# Varying a minibinder against N-acetyl-S-hydroxy-L-cysteine reductase

The target is N-acetyl-S-hydroxy-L-cysteine reductase from Bacillales.

Target sequence: MSDVVNIVVWSKKGCSYCEEVKNYLNEKGFPFQNIDVSEKEKLRDILQVKYGVRHVPVVEIGRGNQYQGITEIGIEHLDLALANHAQIKEAKR

Starting binder sequence: SLKLYMRAIMELAVEHKDNFKKNANFLRPLSISFARQQSGEHSLPFKVFVRRYDRFLKVFLKNSNKSKKKLRKKVQKELKKFEVEFSKALAAQ

Predicted structure:
């Protein structure tokens, strides 16, 4: 199946760090899917069950059916995760 | 746990059905990834999770244009089936 790295960003309206994350991904040329949690508490419940957090942004990165979640604030955490996936040629985009 | 996760996903689908319908295709691999991490890819609980998740998606899509009350009834029935089958799978290990 696909070896393409998939990225999902959980975000909300009025979140400057969420926009920073999206801008960073766009600058690096990484396409991503956005899940807007604004006013949808059931979406935050998903994050709580998976990662024990209710804040955004949360970035999920993976391929196929294997994903990791980045819940730490700071582009450096995202940058490190992307670098690890860059070992796979398709992750460099 | 996976029981809490499945409940959270199904409640999301009922409460925010248009949002869930939009996101369902990319939420599926994220859900399977979480189930694999929690129960192991070759385990009976994982196989039950995948089977019940996909059955839930079919039931959701068939009923997503119905009233919230009707949709909730159909989805709650799928949740009960999952909880019974998942508990049996855990006990059989």
């Amino acid at each position: 199946m696909s070896d393409v790295v998939n990225i999902v960003v959980w975000s909300k309206k009025g979140c400057s760090y969420c926009e920073e994350v999206k801008n960073y991904l766009n600058e690096k040329g990484f396409p991503f899917q956005n899940i807007d949690v604004s006013e949808k508490e059931k979406l935050r419940d998903i994050l709580q069950v998976k990662y024990g957090v209710r804040h955004v942004p949360v970035v999920e990165i993976g391929r196929g059916n294997q994903y990791q979640g980045i819940t730490e604030i700071g582009i450096e955490h995202l940058d490190l995760a992307l670098a690890n996936h860059a070992q796979i040629k398709e992750a460099k985009r | 746990s996976l029981k809490l996760y499945m409940r959270a996903i199904m409640e999301l689908a009922v409460e925010h059905k248009d949002n869930f319908k939009k996101n369902a295709n990319f939420l599926r691999p994220l859900s399977i990834s979480f189930a694999r991490q929690q129960s192991g890819e070759h385990s009976l609980p994982f196989k039950v999770f995948v089977r019940r998740y996909d059955r839930f998606l079919k039931v959701f899509l068939k009923n997503s244009n119905k009233s919230k009350k009707k949709l909730r009834k159909k989805v709650q029935k799928e949740l009960k089936k999952f909880e019974v089958e998942f508990s049996k799978a855990l006990a059989a290990q």

All structures and binding effects described here come from computational prediction, not from laboratory measurement.

## Leu30Arg

Is the Leu30Arg variant likely to gain or lose affinity? It is predicted to lose a great deal. Leu30, in the binder's second helix, rests against the target's Val8, Glu60 and Tyr67. With arginine, the binder cannot be placed reliably. A long, charged side chain probably suits this largely hydrophobic patch poorly, despite Glu60. The starting sequence remains the working design.

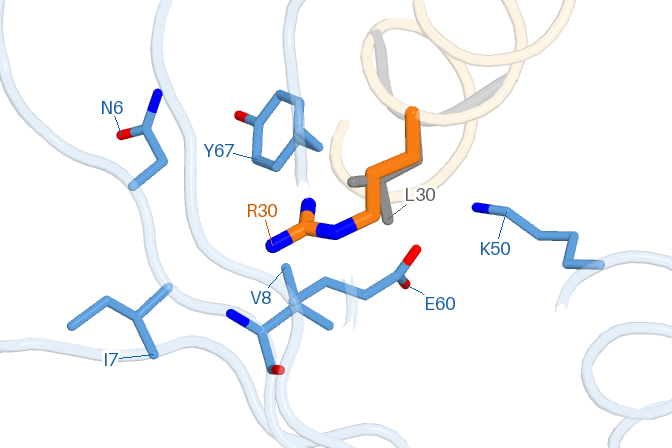
Leu30Arg overlaid on the earlier pose, with the old side chain gray, the new one orange, and target residues including Val8, Glu60 and Tyr67 blue. Here and below, any dashes link polar atoms that lie close in one sampled model; the discussion ignores those that don't recur across predictions.

## Ser33Gly

If built, would Ser33Gly beat the working design? Probably not; it is expected to fall far short. The binder's Ser33, in helix 2, hydrogen-bonds to the backbone of target Asn65 and Tyr67 and touches Gln66. Glycine yields no dependable pose, plausibly because it removes the hydroxyl and loosens the helix.

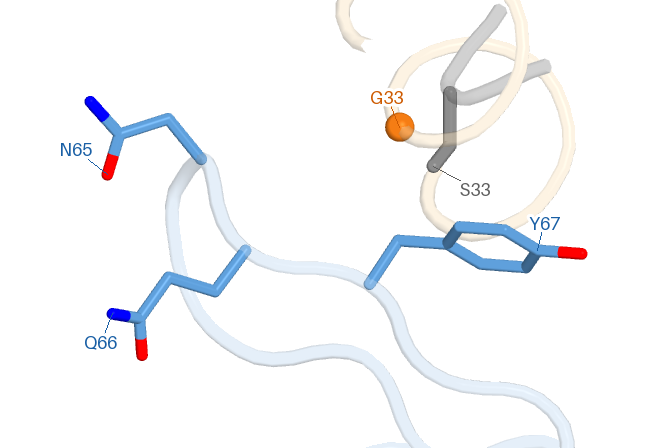
Ser33Gly beside target Asn65, Gln66 and Tyr67.

## Ile9Val

Does predicted binding rise after Ile9Val? No, it stays about flat. In the binder's first helix, either side chain touches target Ile46, so isoleucine's extra carbon seems dispensable. The working design keeps Ile9.

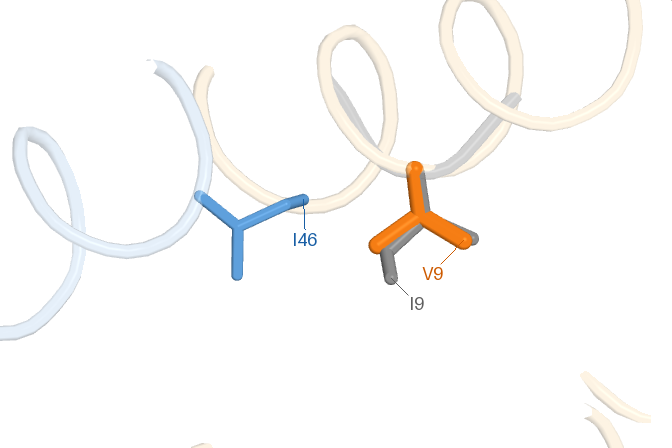
Ile9Val beside target Ile46.

## Asn19Glu

What affinity change is expected for Asn19Glu? An increase. Early in binder helix 2, both asparagine and glutamate lie against target Lys40. The contact is unchanged, but a negative charge near that lysine may account for the gain. Glu19 joins the working design.

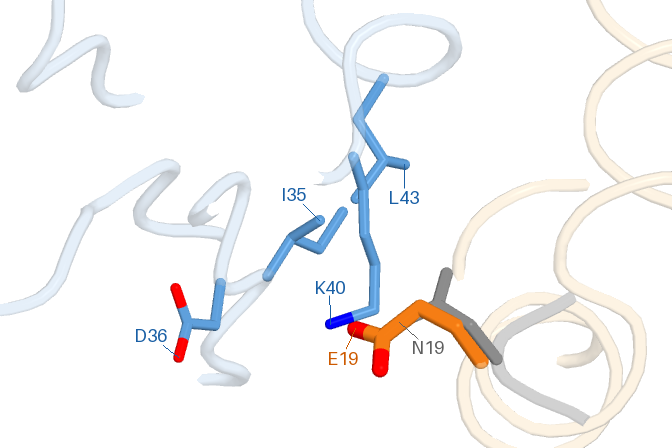
Asn19Glu with target Asp36, Lys40 and Leu43.

## Leu30Phe

Will the target be bound less tightly after Leu30Phe? Yes, much less tightly, by prediction. Phenylalanine keeps leucine's partners and adds target Asn6. Elsewhere, however, binder Glu11 and His16 lose their packing against target Lys42, as does binder Glu19 against target Lys40. The bulky ring may shift the whole binder, and Leu30 stays.

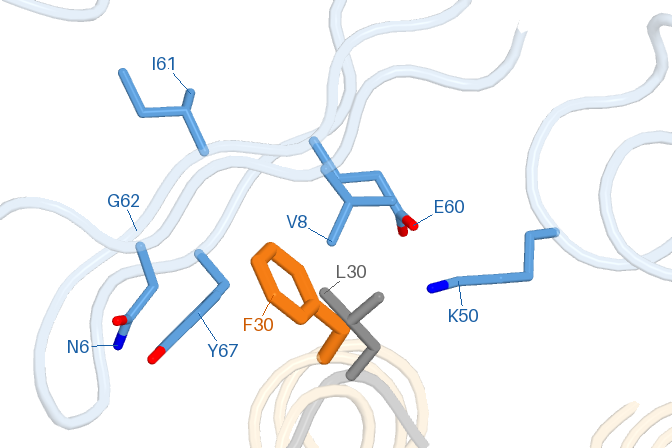
Leu30Phe among target Asn6, Val8, Glu60 and Tyr67.

## Gln37Ile

Does Gln37Ile show enhanced affinity over the working design? No, its computed affinity is greatly diminished. Gln37, in binder helix 2, hydrogen-bonds to the backbone of target Tyr67. Isoleucine's side chain cannot make that bond, which may be why no convincing complex emerges.

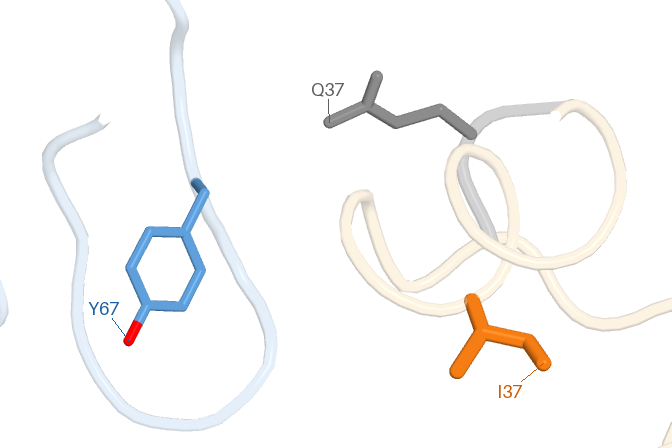
Gln37Ile overlaid on the earlier pose, beside target Tyr67.

## Leu27Asn

Is Leu27Asn likely to gain or lose affinity? A large loss is predicted. Leu27, in binder helix 2, leans on target Trp10, whereas asparagine finds no lasting partner. Binder Leu30 and Ile32 also lose touch with target Glu60 and Asn65, respectively. Binder Glu19 trades packing for a salt bridge with target Lys40, apparently too little to replace the hydrophobic contact.

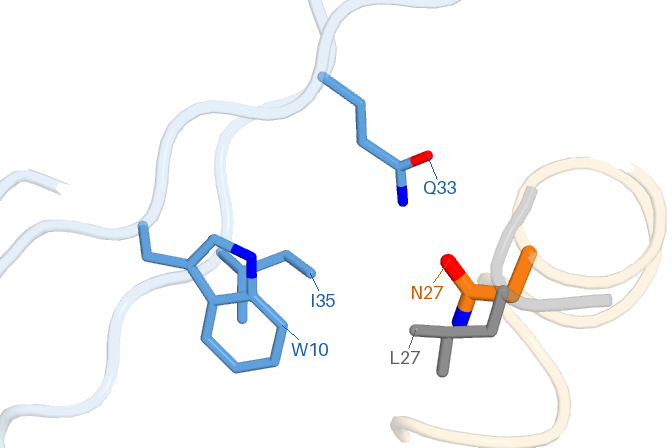
Leu27Asn with target Trp10, Gln33 and Ile35.

## Tyr5Val

Would Tyr5Val, once built, outbind the working design? Probably not; it is modelled as far weaker. Tyr5, in binder helix 1, spans target Val49 and Lys50, but valine reaches only Val49. Binder Ala8 replaces Ile9 against target Ile46, and helix 2 loses packing with target Asn65 and Gln66. Tyrosine's reach seems to help seat both helices.

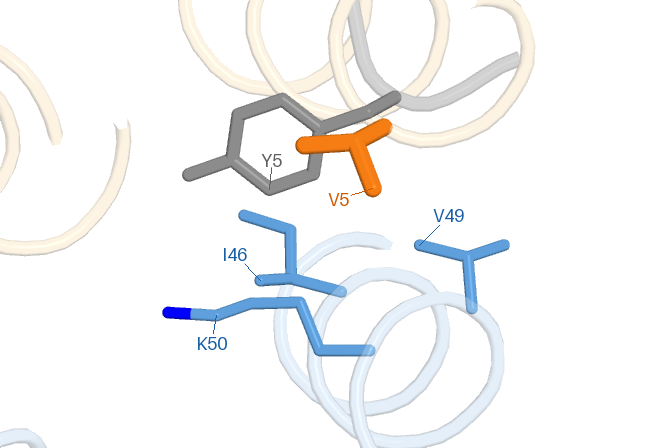
Tyr5Val with target Ile46, Val49 and Lys50.

## Ser33His

Does binding rise after Ser33His? No, it is predicted to fall steeply. In the working design, Ser33 touches target Gln66 and Tyr67 and hydrogen-bonds to the latter's backbone. Histidine still touches Tyr67 but bonds to the backbone of target Gly64, while binder Ile32 leaves target Asn65. The ring is probably too large to fit as serine does.

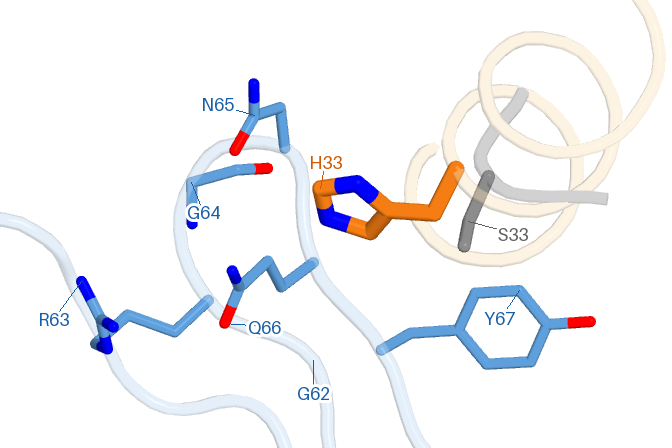
Ser33His beside the target stretch from Gly62 to Tyr67.

## Gln37Met

How is affinity expected to respond to Gln37Met? With a large decrease. Methionine is about as long as glutamine but lacks the amide that bonds to the backbone of target Tyr67. As with isoleucine, the binder's placement becomes uncertain, suggesting that the hydrogen bond matters more than shape alone.

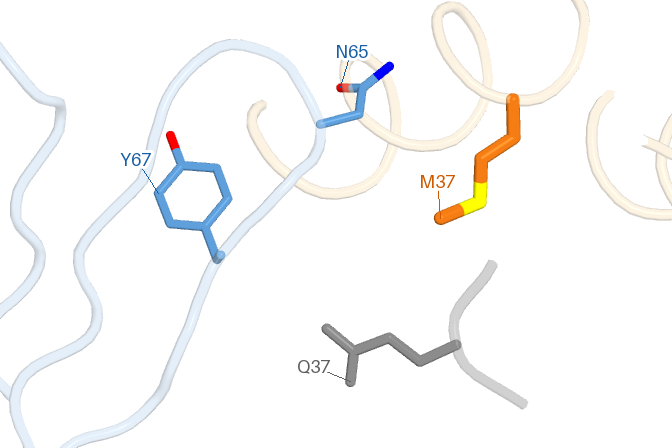
Gln37Met overlaid on the earlier pose, near target Asn65 and Tyr67.

## Leu30Lys

Will Leu30Lys loosen the hold on the target? Yes, considerably, according to the prediction. Leucine's fit against target Val8, Glu60 and Tyr67 gives way to a complex with no trustworthy arrangement. As with arginine, burying a charge probably costs more than attraction to Glu60 can repay.

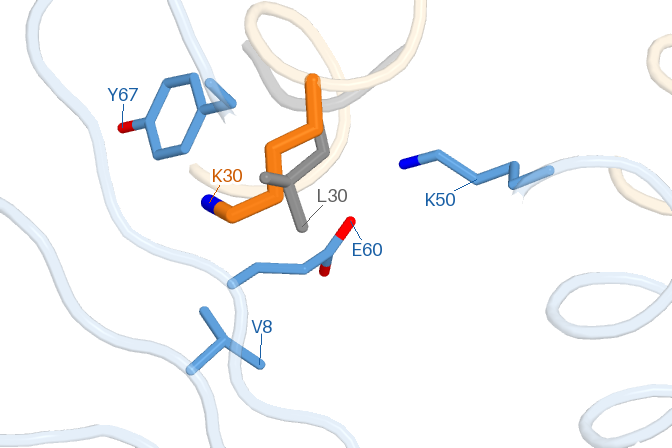
Leu30Lys with target Val8, Lys50, Glu60 and Tyr67.

## Ser33Glu

Is affinity enhanced in the Ser33Glu variant? No, modelled affinity is sharply diminished. Glutamate touches target Asn65 and Tyr67 but lacks serine's hydrogen bond to the backbone, and binder Ile32 again parts from Asn65. Both length and charge may be unwelcome here.

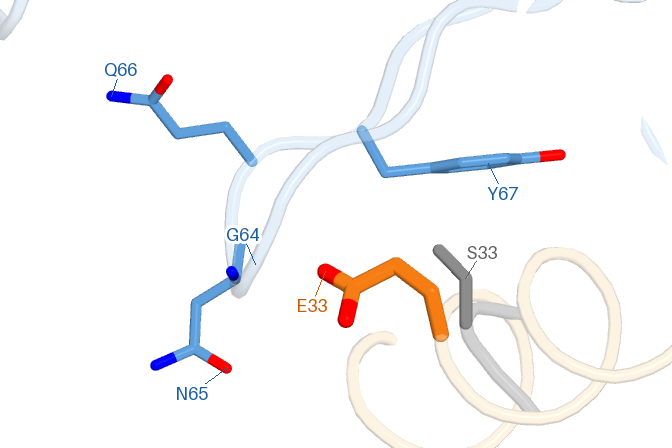
Ser33Glu with target Gly64, Asn65, Gln66 and Tyr67.

## Ser33Met

Is Ser33Met likely to gain or lose affinity? It is predicted to lose heavily. Methionine contacts target Gly62 and Tyr67 without a hydrogen bond, and binder Ile32 once more loses target Asn65. Since methionine is neutral, charge alone cannot explain this position's results; it appears to need a small hydrogen-bonding side chain.

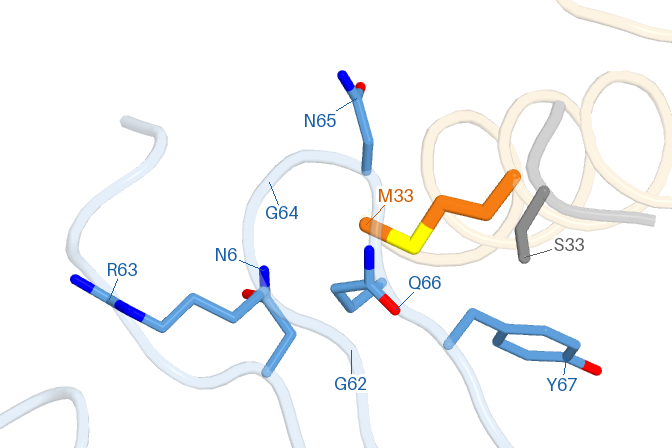
Ser33Met with target residues including Gly62, Asn65 and Tyr67.

## Leu27Asp

If Leu27Asp were built, would it beat the working design? Probably not; the prediction puts it far behind. Aspartate gives up leucine's contact with target Trp10 and makes no stable replacement. Binder Phe26 also stops packing against target Ile35, and binder Glu11 against target Lys42. The salt bridge from binder Glu19 to target Lys40 reappears without rescuing the variant. Both polar replacements point to a need for hydrophobic bulk at position 27.

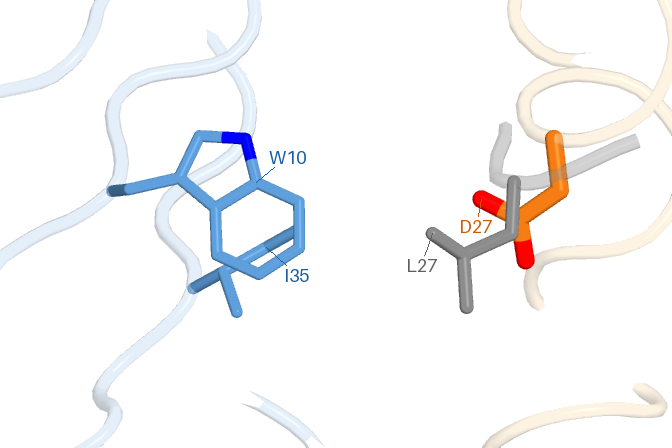
Leu27Asp beside target Trp10 and Ile35.

## Leu12Ala

Does binding rise after Leu12Ala? Yes, it is predicted to rise. Leu12, in binder helix 1, touches target Lys42 and Leu43; alanine keeps both and adds Ile46. Binder Tyr5 and Ala8 now reach Ile46 too, and Ala8 meets target Asp45, although binder Glu11 loses its packing against Lys42. The smaller side chain seems to let the helix settle closer. Ala12 is carried forward alongside Glu19.

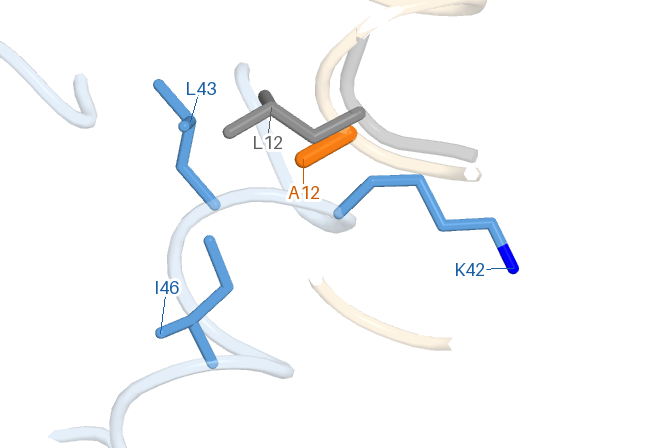
Leu12Ala with target Lys42, Leu43 and Ile46.

## Phe26Val

What is the expected affinity change for Phe26Val? An increase. In the working design, Phe26 of helix 2 touches only target Gln33, while valine also contacts target Val8. Binder Asn23 and Asn25 gain hydrogen bonds to Gln33, perhaps because removing the ring lets them approach. Val26 enters the working design.

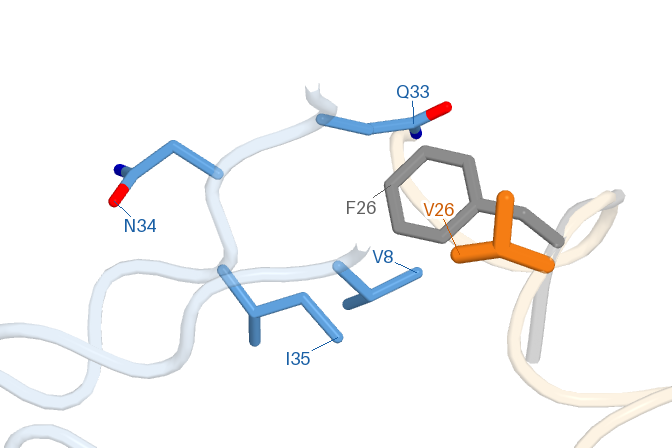
Phe26Val with target Val8, Gln33, Asn34 and Ile35.

## Glu15Tyr

Will the target be bound less tightly after Glu15Tyr? No, predicted binding is about equally tight. Either residue, in binder helix 1, lies against target Lys42. Binder His16 gains a hydrogen bond to the backbone of target Glu41, but this brings no clear benefit, and the contacts do not show why. Glu15 stays.

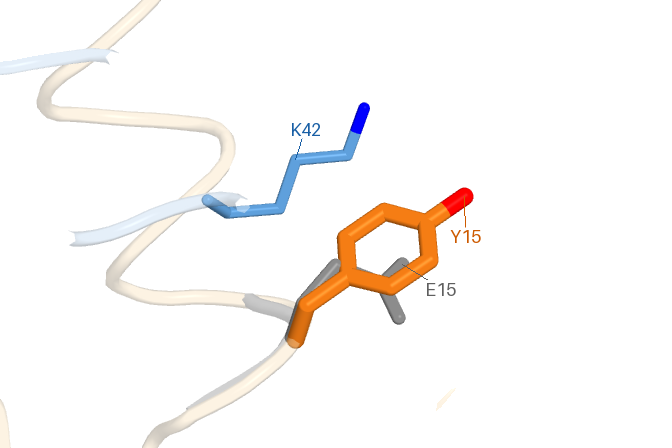
Glu15Tyr beside target Lys42.

## Asn19Glu/Leu12Ala/Phe26Val

The best design overall carries Asn19Glu/Leu12Ala/Phe26Val. It is predicted to bind far better than the starting binder, with a confidently modelled interface.

Final binder sequence: SLKLYMRAIMEAAVEHKDEFKKNANVLRPLSISFARQQSGEHSLPFKVFVRRYDRFLKVFLKNSNKSKKKLRKKVQKELKKFEVEFSKALAAQ

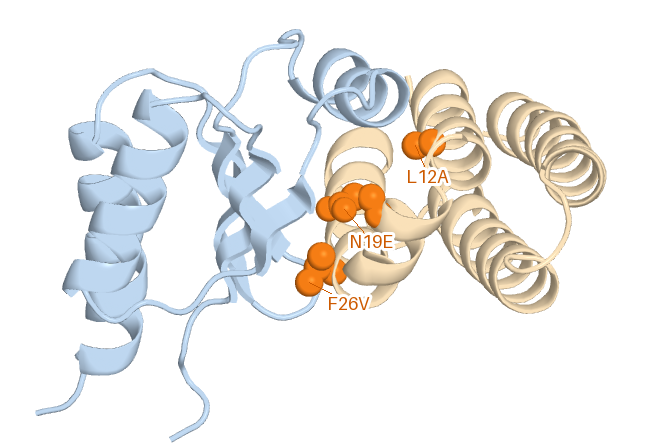
The final complex, with the target pale blue, the binder pale orange, and the Asn19Glu/Leu12Ala/Phe26Val side chains as orange spheres.

## What this target wants from a binder

On binder helix 2, the predictions favor leucine at position 27, against target Trp10, and at position 30, against target Val8, Glu60 and Tyr67. Further along, they favor side chains that hydrogen-bond to the target backbone around Tyr67: a small serine at 33 and glutamine at 37. On helix 1, they favor the long aromatic reach of Tyr5 across target Val49 and Lys50.

Around these anchors, the predictions prefer compact side chains, alanine at 12 and valine at 26, along with glutamate at 19 near target Lys40. Binder positions 9 and 15 each tolerate the one alternative tried.

The changes to avoid, by the same predictions, are short polar residues at binder position 27, a positive charge or a phenyl ring at 30, glycine or large side chains at 33, hydrophobic replacements at 37, and shortening Tyr5 to valine.